# Side-chain replacements in a minibinder against the ProP effector

The surface this binder covered on the Xenorhabdus ProP effector was part helix and part loop. Leucine, phenylalanine and proline side chains formed a greasy patch, with charged residues around its rim. The binder was a helical miniprotein of 67 residues.

Target sequence: MATREEKKQAAREARTLLEGFWPTLFCYRVPRPLKVGVLDDLISDAKARGLPFDKEILREALVNYTVRYRYQKTLAKGGKRYGLDGKADGVVTDEQQAYAKGLIIQRDAKAALAKNLNK

Starting binder: MTEEEIEEEFRRQKEEFRKGTLTSKEAMRALLREFRLAASLPPSKSARYKEELIEAWHEGEAVSAAQ

Structure prediction before any mutation:
């Protein structure tokens, strides 16, 4: 089981890895929906560049990126998906958008409740 | 860290990579740490050090594969 500190370190590593090596696509502050299949593109590009990032390392980093509130918020807005070159490739489907909206509504409601309890 | 201390650390890490003894996870963590250190250097030197680190990792991979 990962401790709180281990989870924080993994999150810092994921951000450094994605923003550092693929800054054209990854921005934790202002994320865009990712192309379906972006993991395969990452694996191929890391291999071509000789980077020590295997599939599991890249998969874990992507999970860290995509579970975040800011990322789910962009899915809730819908629109285009983007690949490693920063170009549009695919779309957020209506079903994907609706699911993300539900998650955002839940998280916003929980945050508002917590803030009111601390007043 | 001074620039000289960062340069010495980079030389140490390059040699560690060249030995070919690190797992992918160990190498990833080392590369991320060294890239963070490189961010405090002037951009052209930072870019050169990053390229040298990646090359050293590749050299170490080749050594491991030959065994």
């Amino acid at each position: 089981m990962a401790t709180r500190e281990e989870k924080k370190q993994a999150a810092r590593e994921a951000r450094t890895l994605l923003e550092g090596f693929w800054p054209t696509l990854f921005c934790y502050r202002v994320p865009r929906p990712l192309k379906v299949g972006v993991l395969d593109d990452l694996i191929s590009d890391a291999k071509a560049r000789g980077l020590p990032f295997d599939k599991e390392i890249l998969r874990e980093a992507l999970v860290n990126y995509t579970v975040r509130y800011r990322y789910q918020k962009t899915l809730a807005k819908g629109g285009k998906r983007y690949g490693l070159d920063g170009k549009a490739d695919g779309v957020v489907t209506d079903e994907q958008q609706a699911y993300a909206k539900g998650l955002i509504i839940q998280r916003d409601a929980k945050a508002a409740l917590a803030k009111n309890l601390n007043k | 860290m001074t620039e000289e201390e960062i340069e010495e650390e980079f030389r140490r890490q390059k040699e560690e990579f060249r030995k070919g003894t690190l797992t992918s996870k160990e190498a990833m963590r080392a590369l991320l740490r060294e890239f963070r250190l490189a961010a405090s250097l002037p951009p052209s030197k930072s870019a050169r050090y990053k390229e040298e680190l990646i090359e050293a990792w590749h050299e170490g991979e080749a050594v491991s594969a030959a065994q």

Every structure here was predicted, and every binding outcome was inferred from those models rather than measured. Each mutant was compared with the parent sequence, meaning the best design up to that point.

## Leu31 to Lys, Phe35 to Trp and Trp57 to His

As far as predicted binding went, these replacements were highly detrimental. Binder Leu31 had rested against target Phe21, Pro52 and Phe53, with binder Phe35 also on Phe21 and binder Trp57 on Pro52. The mutant could not be placed reliably. A charge in the greasy patch was a plausible cause, but its effect was not isolated.

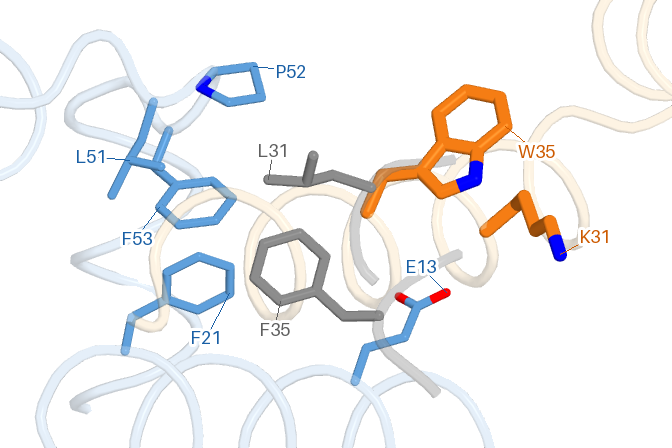
Leu31 to Lys and Phe35 to Trp laid onto the parent's pose, with old side chains gray, new ones orange, and target Glu13, Phe21, Leu51, Pro52 and Phe53 blue. Throughout, dashed lines are the polar contacts of just the one model drawn; the text counts only contacts that most of the models share.

## Leu32 to Ile

Given Ile in place of Leu32, the binder was expected to bind far worse. From the second helix, the leucine had touched target Glu13, Thr16 and Leu17, and no dependable pose emerged without it. Isoleucine branches closer to the backbone, a shape that may have fitted poorly in this setting.

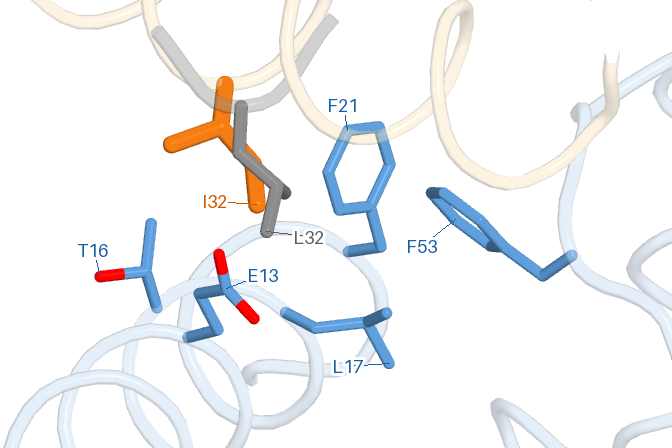
Leu32 to Ile beside target Glu13, Thr16, Leu17, Phe21 and Phe53.

## Ser24 to Tyr

With Ser24 changed to Tyr, computed binding went down sharply. This second-helix serine had only grazed target Pro52, Asp54 and Ile57. A bulky ring may have crowded that edge, though the mutant's placement was too uncertain to show it.

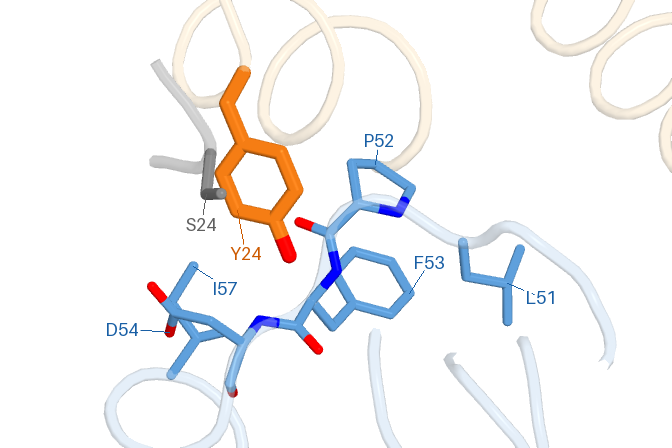
Ser24 to Tyr near target Pro52, Asp54 and Ile57.

## Trp57 to Tyr

As a result of replacing Trp57 with Tyr, predicted affinity increased greatly, and this mutant became the parent sequence. Both rings reached from the third helix to target Pro52, a natural partner because proline stacks well against aromatic faces.

Contacts shifted elsewhere. Binder Met28 gained target Pro52, binder Leu32 gained target Phe53, and binder Phe35 gained target Gly20. Meanwhile, binder Lys25 lost its salt bridge to target Glu60, and binder Leu31 and Ile54 left target Phe53 and Leu51, respectively. The smaller ring perhaps let the binder settle differently.

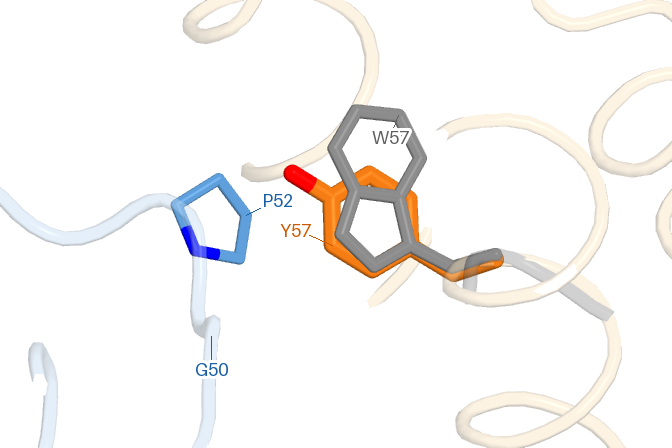
Trp57 to Tyr by target Gly50 and Pro52, with the old binder laid onto the new pose.

## Met28 to Tyr, Arg29 to Tyr and Leu32 to Thr

In this second-helix triple mutant, modelled recognition of the target was much poorer. Binder Tyr28 traded target Pro52 for Leu17, while binder Tyr29 touched target Glu13 without arginine's salt bridge. Binder Thr32 kept target Thr16 and Leu17 but lost Glu13 and Phe53. Added bulk, lost charge or thinner packing could each have contributed.

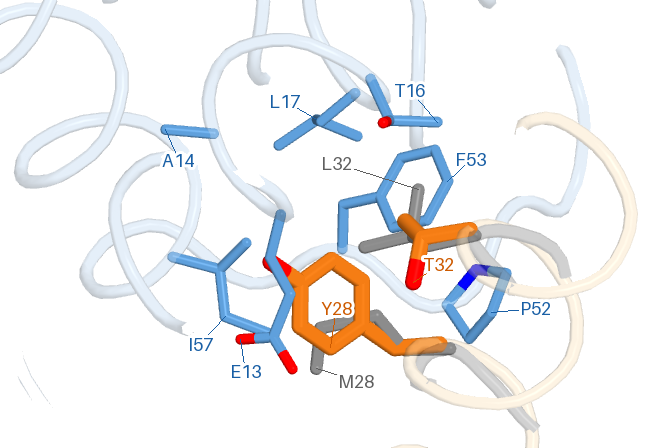
Met28 to Tyr and Leu32 to Thr among target Glu13, Thr16, Leu17, Pro52, Phe53 and Ile57.

## Tyr57 to Met

Under the Tyr57 to Met replacement, predicted affinity moved steeply downward. The tyrosine had lain against target Pro52, and the mutant found no convincing pose. A flexible chain was presumably a poor substitute for a flat ring there.

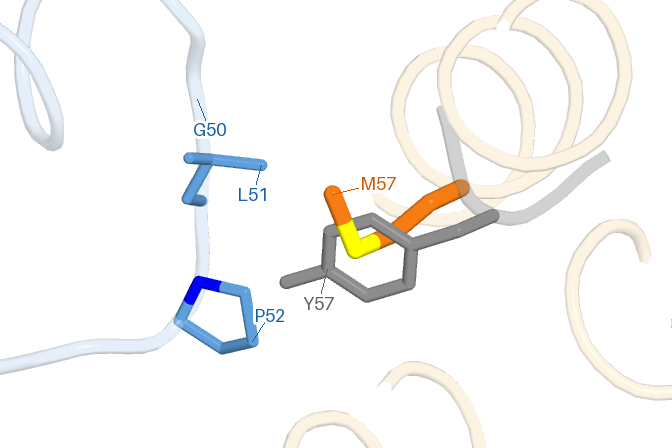
Tyr57 to Met next to target Gly50, Leu51 and Pro52.

## Gln13 to Glu, Ser24 to Arg and Lys50 to Met

For computed binding, this combination was strongly detrimental. Binder positions 13 and 50, on the first and third helices, made no lasting target contact before or after. Binder Arg24 leaned on target Pro52 and Asp54, where serine had merely brushed the proline.

Some contacts returned, including the salt bridge from binder Lys25. However, binder Met28 left target Pro52, binder Ile54 left target Phe21, and binder His58 lost its hydrogen bond to the backbone of target Arg49. The larger residue at 24 may have displaced the binder, although the other replacements could also have mattered.

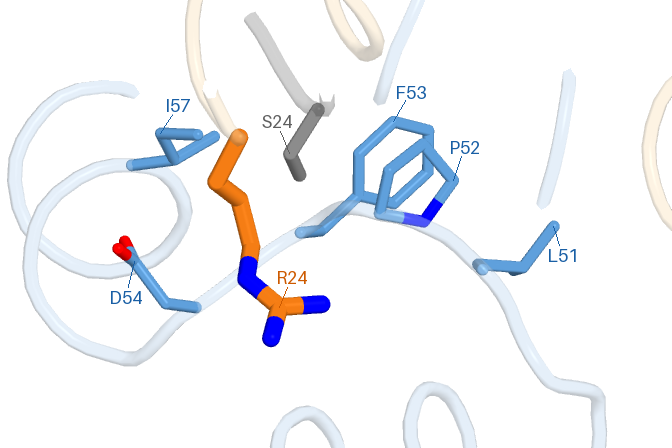
Ser24 to Arg alongside target Pro52, Phe53 and Asp54.

## Leu32 to Lys

Given Lys at position 32, the binder was predicted to bind much worse. Leucine had nestled among target Glu13, Thr16, Leu17 and Phe53, whereas lysine yielded no trustworthy complex. Burying a charge probably cost more than the nearby glutamate could repay.

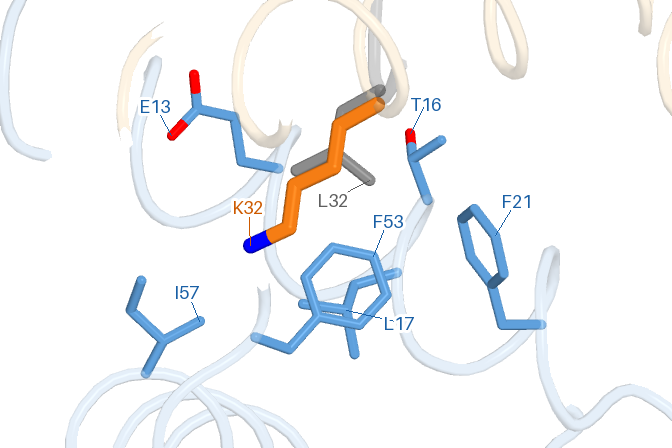
Leu32 to Lys laid onto the parent's pose, with target Glu13, Thr16, Leu17 and Phe53.

## Leu32 to Ile, alongside Tyr57

With Leu32 changed to Ile in the Tyr57 parent, modelled binding went down a long way. Isoleucine kept target Glu13 and Thr16 but missed Leu17 and Phe53, suggesting that it fell short of the site's hydrophobic floor.

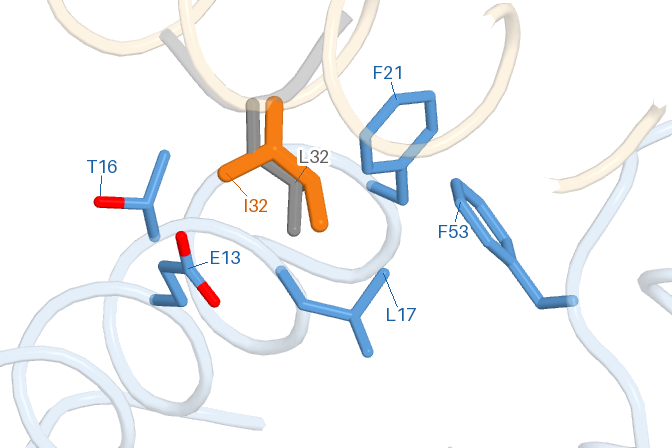
Leu32 to Ile facing target Glu13, Thr16, Leu17 and Phe53.

## Met28 to Ala

As a result of trimming Met28 to Ala, expected affinity increased, and the replacement was carried forward. Alanine kept methionine's contacts with target Pro52 and Phe53 and gave up target Ile57. The contacts alone did not explain the gain, though less bulk may have let the second helix sit more comfortably.

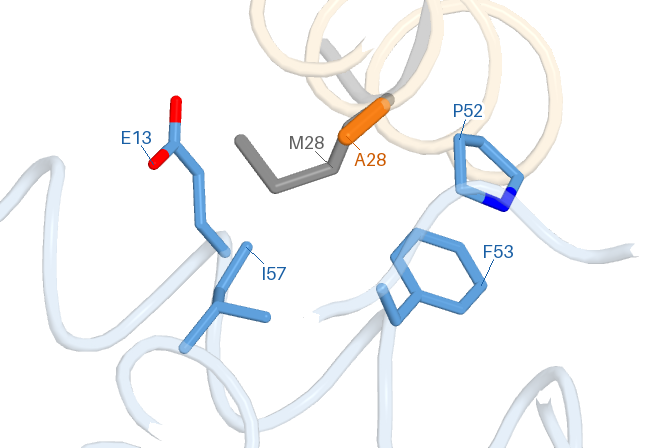
Met28 to Ala with target Glu13, Pro52, Phe53 and Ile57.

## Leu32 to Ile, alongside Ala28

In this Leu32 to Ile mutant, predicted recognition was essentially intact, and the parent sequence stayed. Isoleucine now matched leucine's contacts with target Glu13, Thr16, Leu17 and Phe53, although binder Arg29 lost its salt bridge. Only Ala28, a helical turn away, distinguished this from the previous Ile32 mutant, so removing the methionine apparently let isoleucine fit.

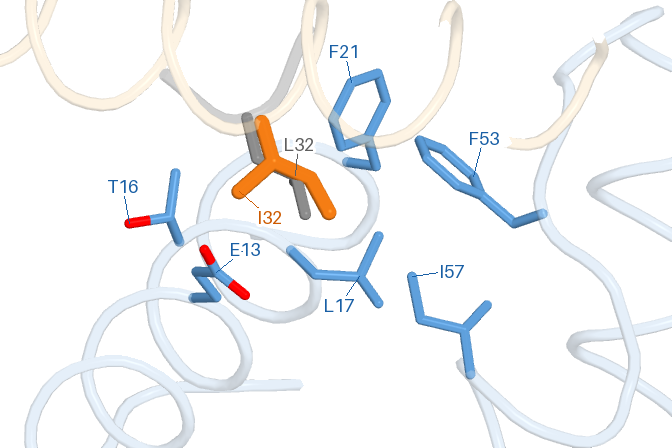
Leu32 to Ile amid target Glu13, Thr16, Leu17, Phe53 and Ile57.

## Leu32 to Met

Under the Leu32 to Met replacement, computed affinity moved far downward. Methionine touched only target Glu13, losing Thr16, Leu17 and Phe53. Hydrophobicity alone seemed insufficient, with the site preferring a compact, branched shape.

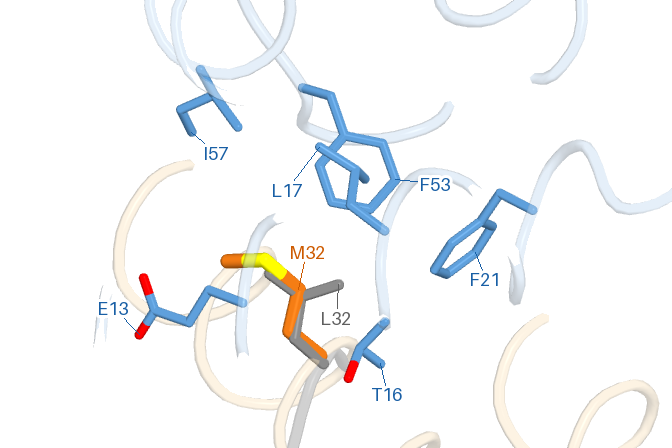
Leu32 to Met near target Glu13, Thr16, Leu17 and Phe53.

## Arg29 to Lys

As far as predicted binding went, Arg29 to Lys was about neutral, and it was not kept. Either positive side chain formed the salt bridge with target Glu13. Binder Leu32 lost touch with that glutamate at no evident cost.

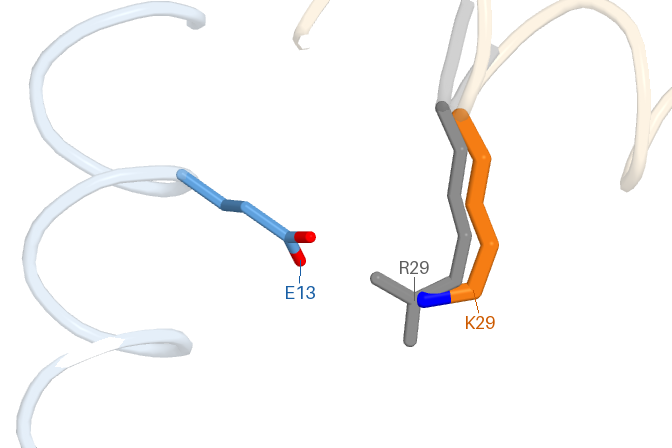
Arg29 to Lys opposite target Glu13.

## Phe10 to Val, Arg29 to Lys and Leu32 to Ile

Given these replacements together, the binder was expected to bind better, and all three entered the parent sequence. Binder Lys29 preserved the salt bridge, and binder Ile32 preserved the packing against target Glu13, Thr16, Leu17 and Phe53. Position 10, on the binder's first helix, had no consistent target contact with either side chain.

The contacts left the gain unexplained. Lys29 and Ile32 had each been roughly neutral alone, so it could have come indirectly from Val10 or from the combination.

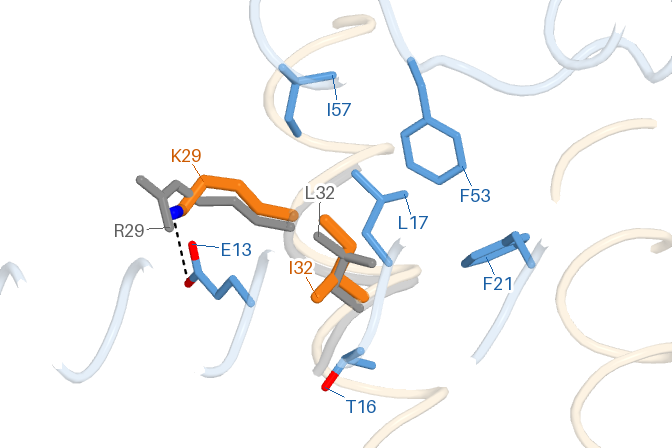
Leu32 to Ile and Arg29 to Lys with target Glu13, Thr16, Leu17 and Phe53.

## Lys29 to Arg, Ile32 to Leu and Phe35 to His

With these replacements, modelled binding went down. Binder Arg29 held the salt bridge, binder Leu32 added target Phe21, and binder Arg36 reached target Arg12. Binder His35 kept target Phe21 but lost Gly20, and binder Leu31 slipped off target Phe53. The more polar ring may have suited the patch less well, but it was never tested alone.

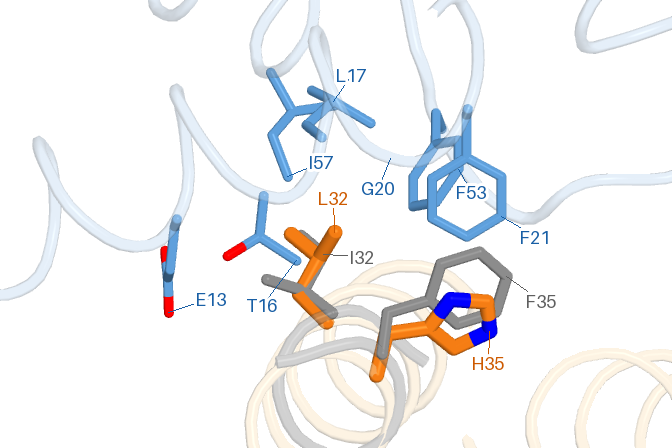
Ile32 to Leu and Phe35 to His by target Leu17, Gly20, Phe21 and Phe53.

## Arg36 to Met

After Arg36 was replaced with Met, predicted affinity held roughly steady, leaving the parent sequence unchanged. The second-helix arginine had skimmed target Thr16, whereas methionine lay against target Arg12, Glu13 and Thr16. Extra packing on this polar rim apparently bought little.

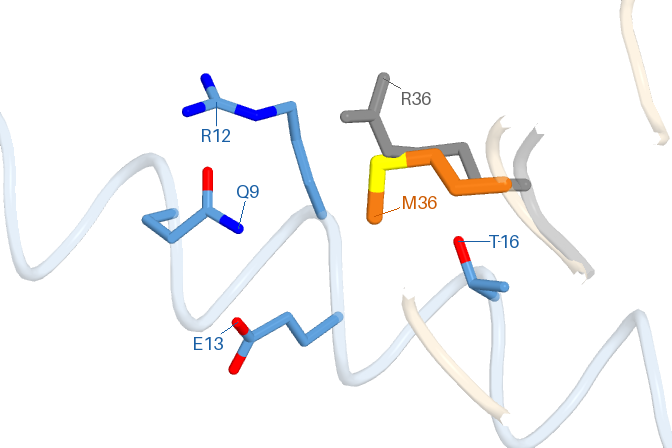
Arg36 to Met beside target Gln9, Arg12, Glu13 and Thr16.

## The best design and what the target favored

The best design carried Phe10 to Val, Met28 to Ala, Arg29 to Lys, Leu32 to Ile and Trp57 to Tyr. Its interface was confidently modelled, and it was predicted to bind far better than the start.

Final binder: MTEEEIEEEVRRQKEEFRKGTLTSKEAAKALIREFRLAASLPPSKSARYKEELIEAYHEGEAVSAAQ

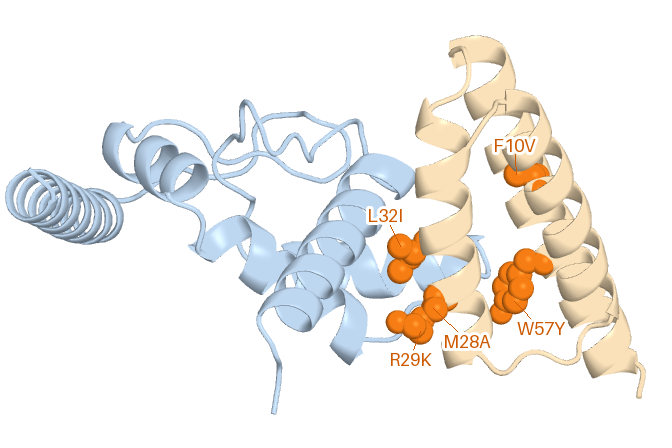
The final complex, with the target pale blue, the binder pale orange and side chains that differ from the start as orange spheres.

The predictions favored a hydrophobic face on the binder's second helix, with Leu31, Ile32 and Phe35 covering target Leu17, Gly20, Phe21 and Phe53, and small alanines at binder positions 27 and 28 against target Pro52. Position 32 called for leucine or isoleucine, the latter tolerated only alongside Ala28. At binder position 29, either lysine or arginine paired with target Glu13.

On the third helix, the models favored tyrosine at 57 against target Pro52, well ahead of tryptophan or methionine. Nearby, binder Ile54 met target Phe21 and Leu51, and binder His58 hydrogen-bonded to the backbone of target Arg49.

The predictions argued against lysine or methionine at binder position 32 and tyrosine at 24. Less certainly, because the evidence came from combined replacements, they also disfavored arginine at 24, a large ring at 28, and charged or polar side chains in the hydrophobic face.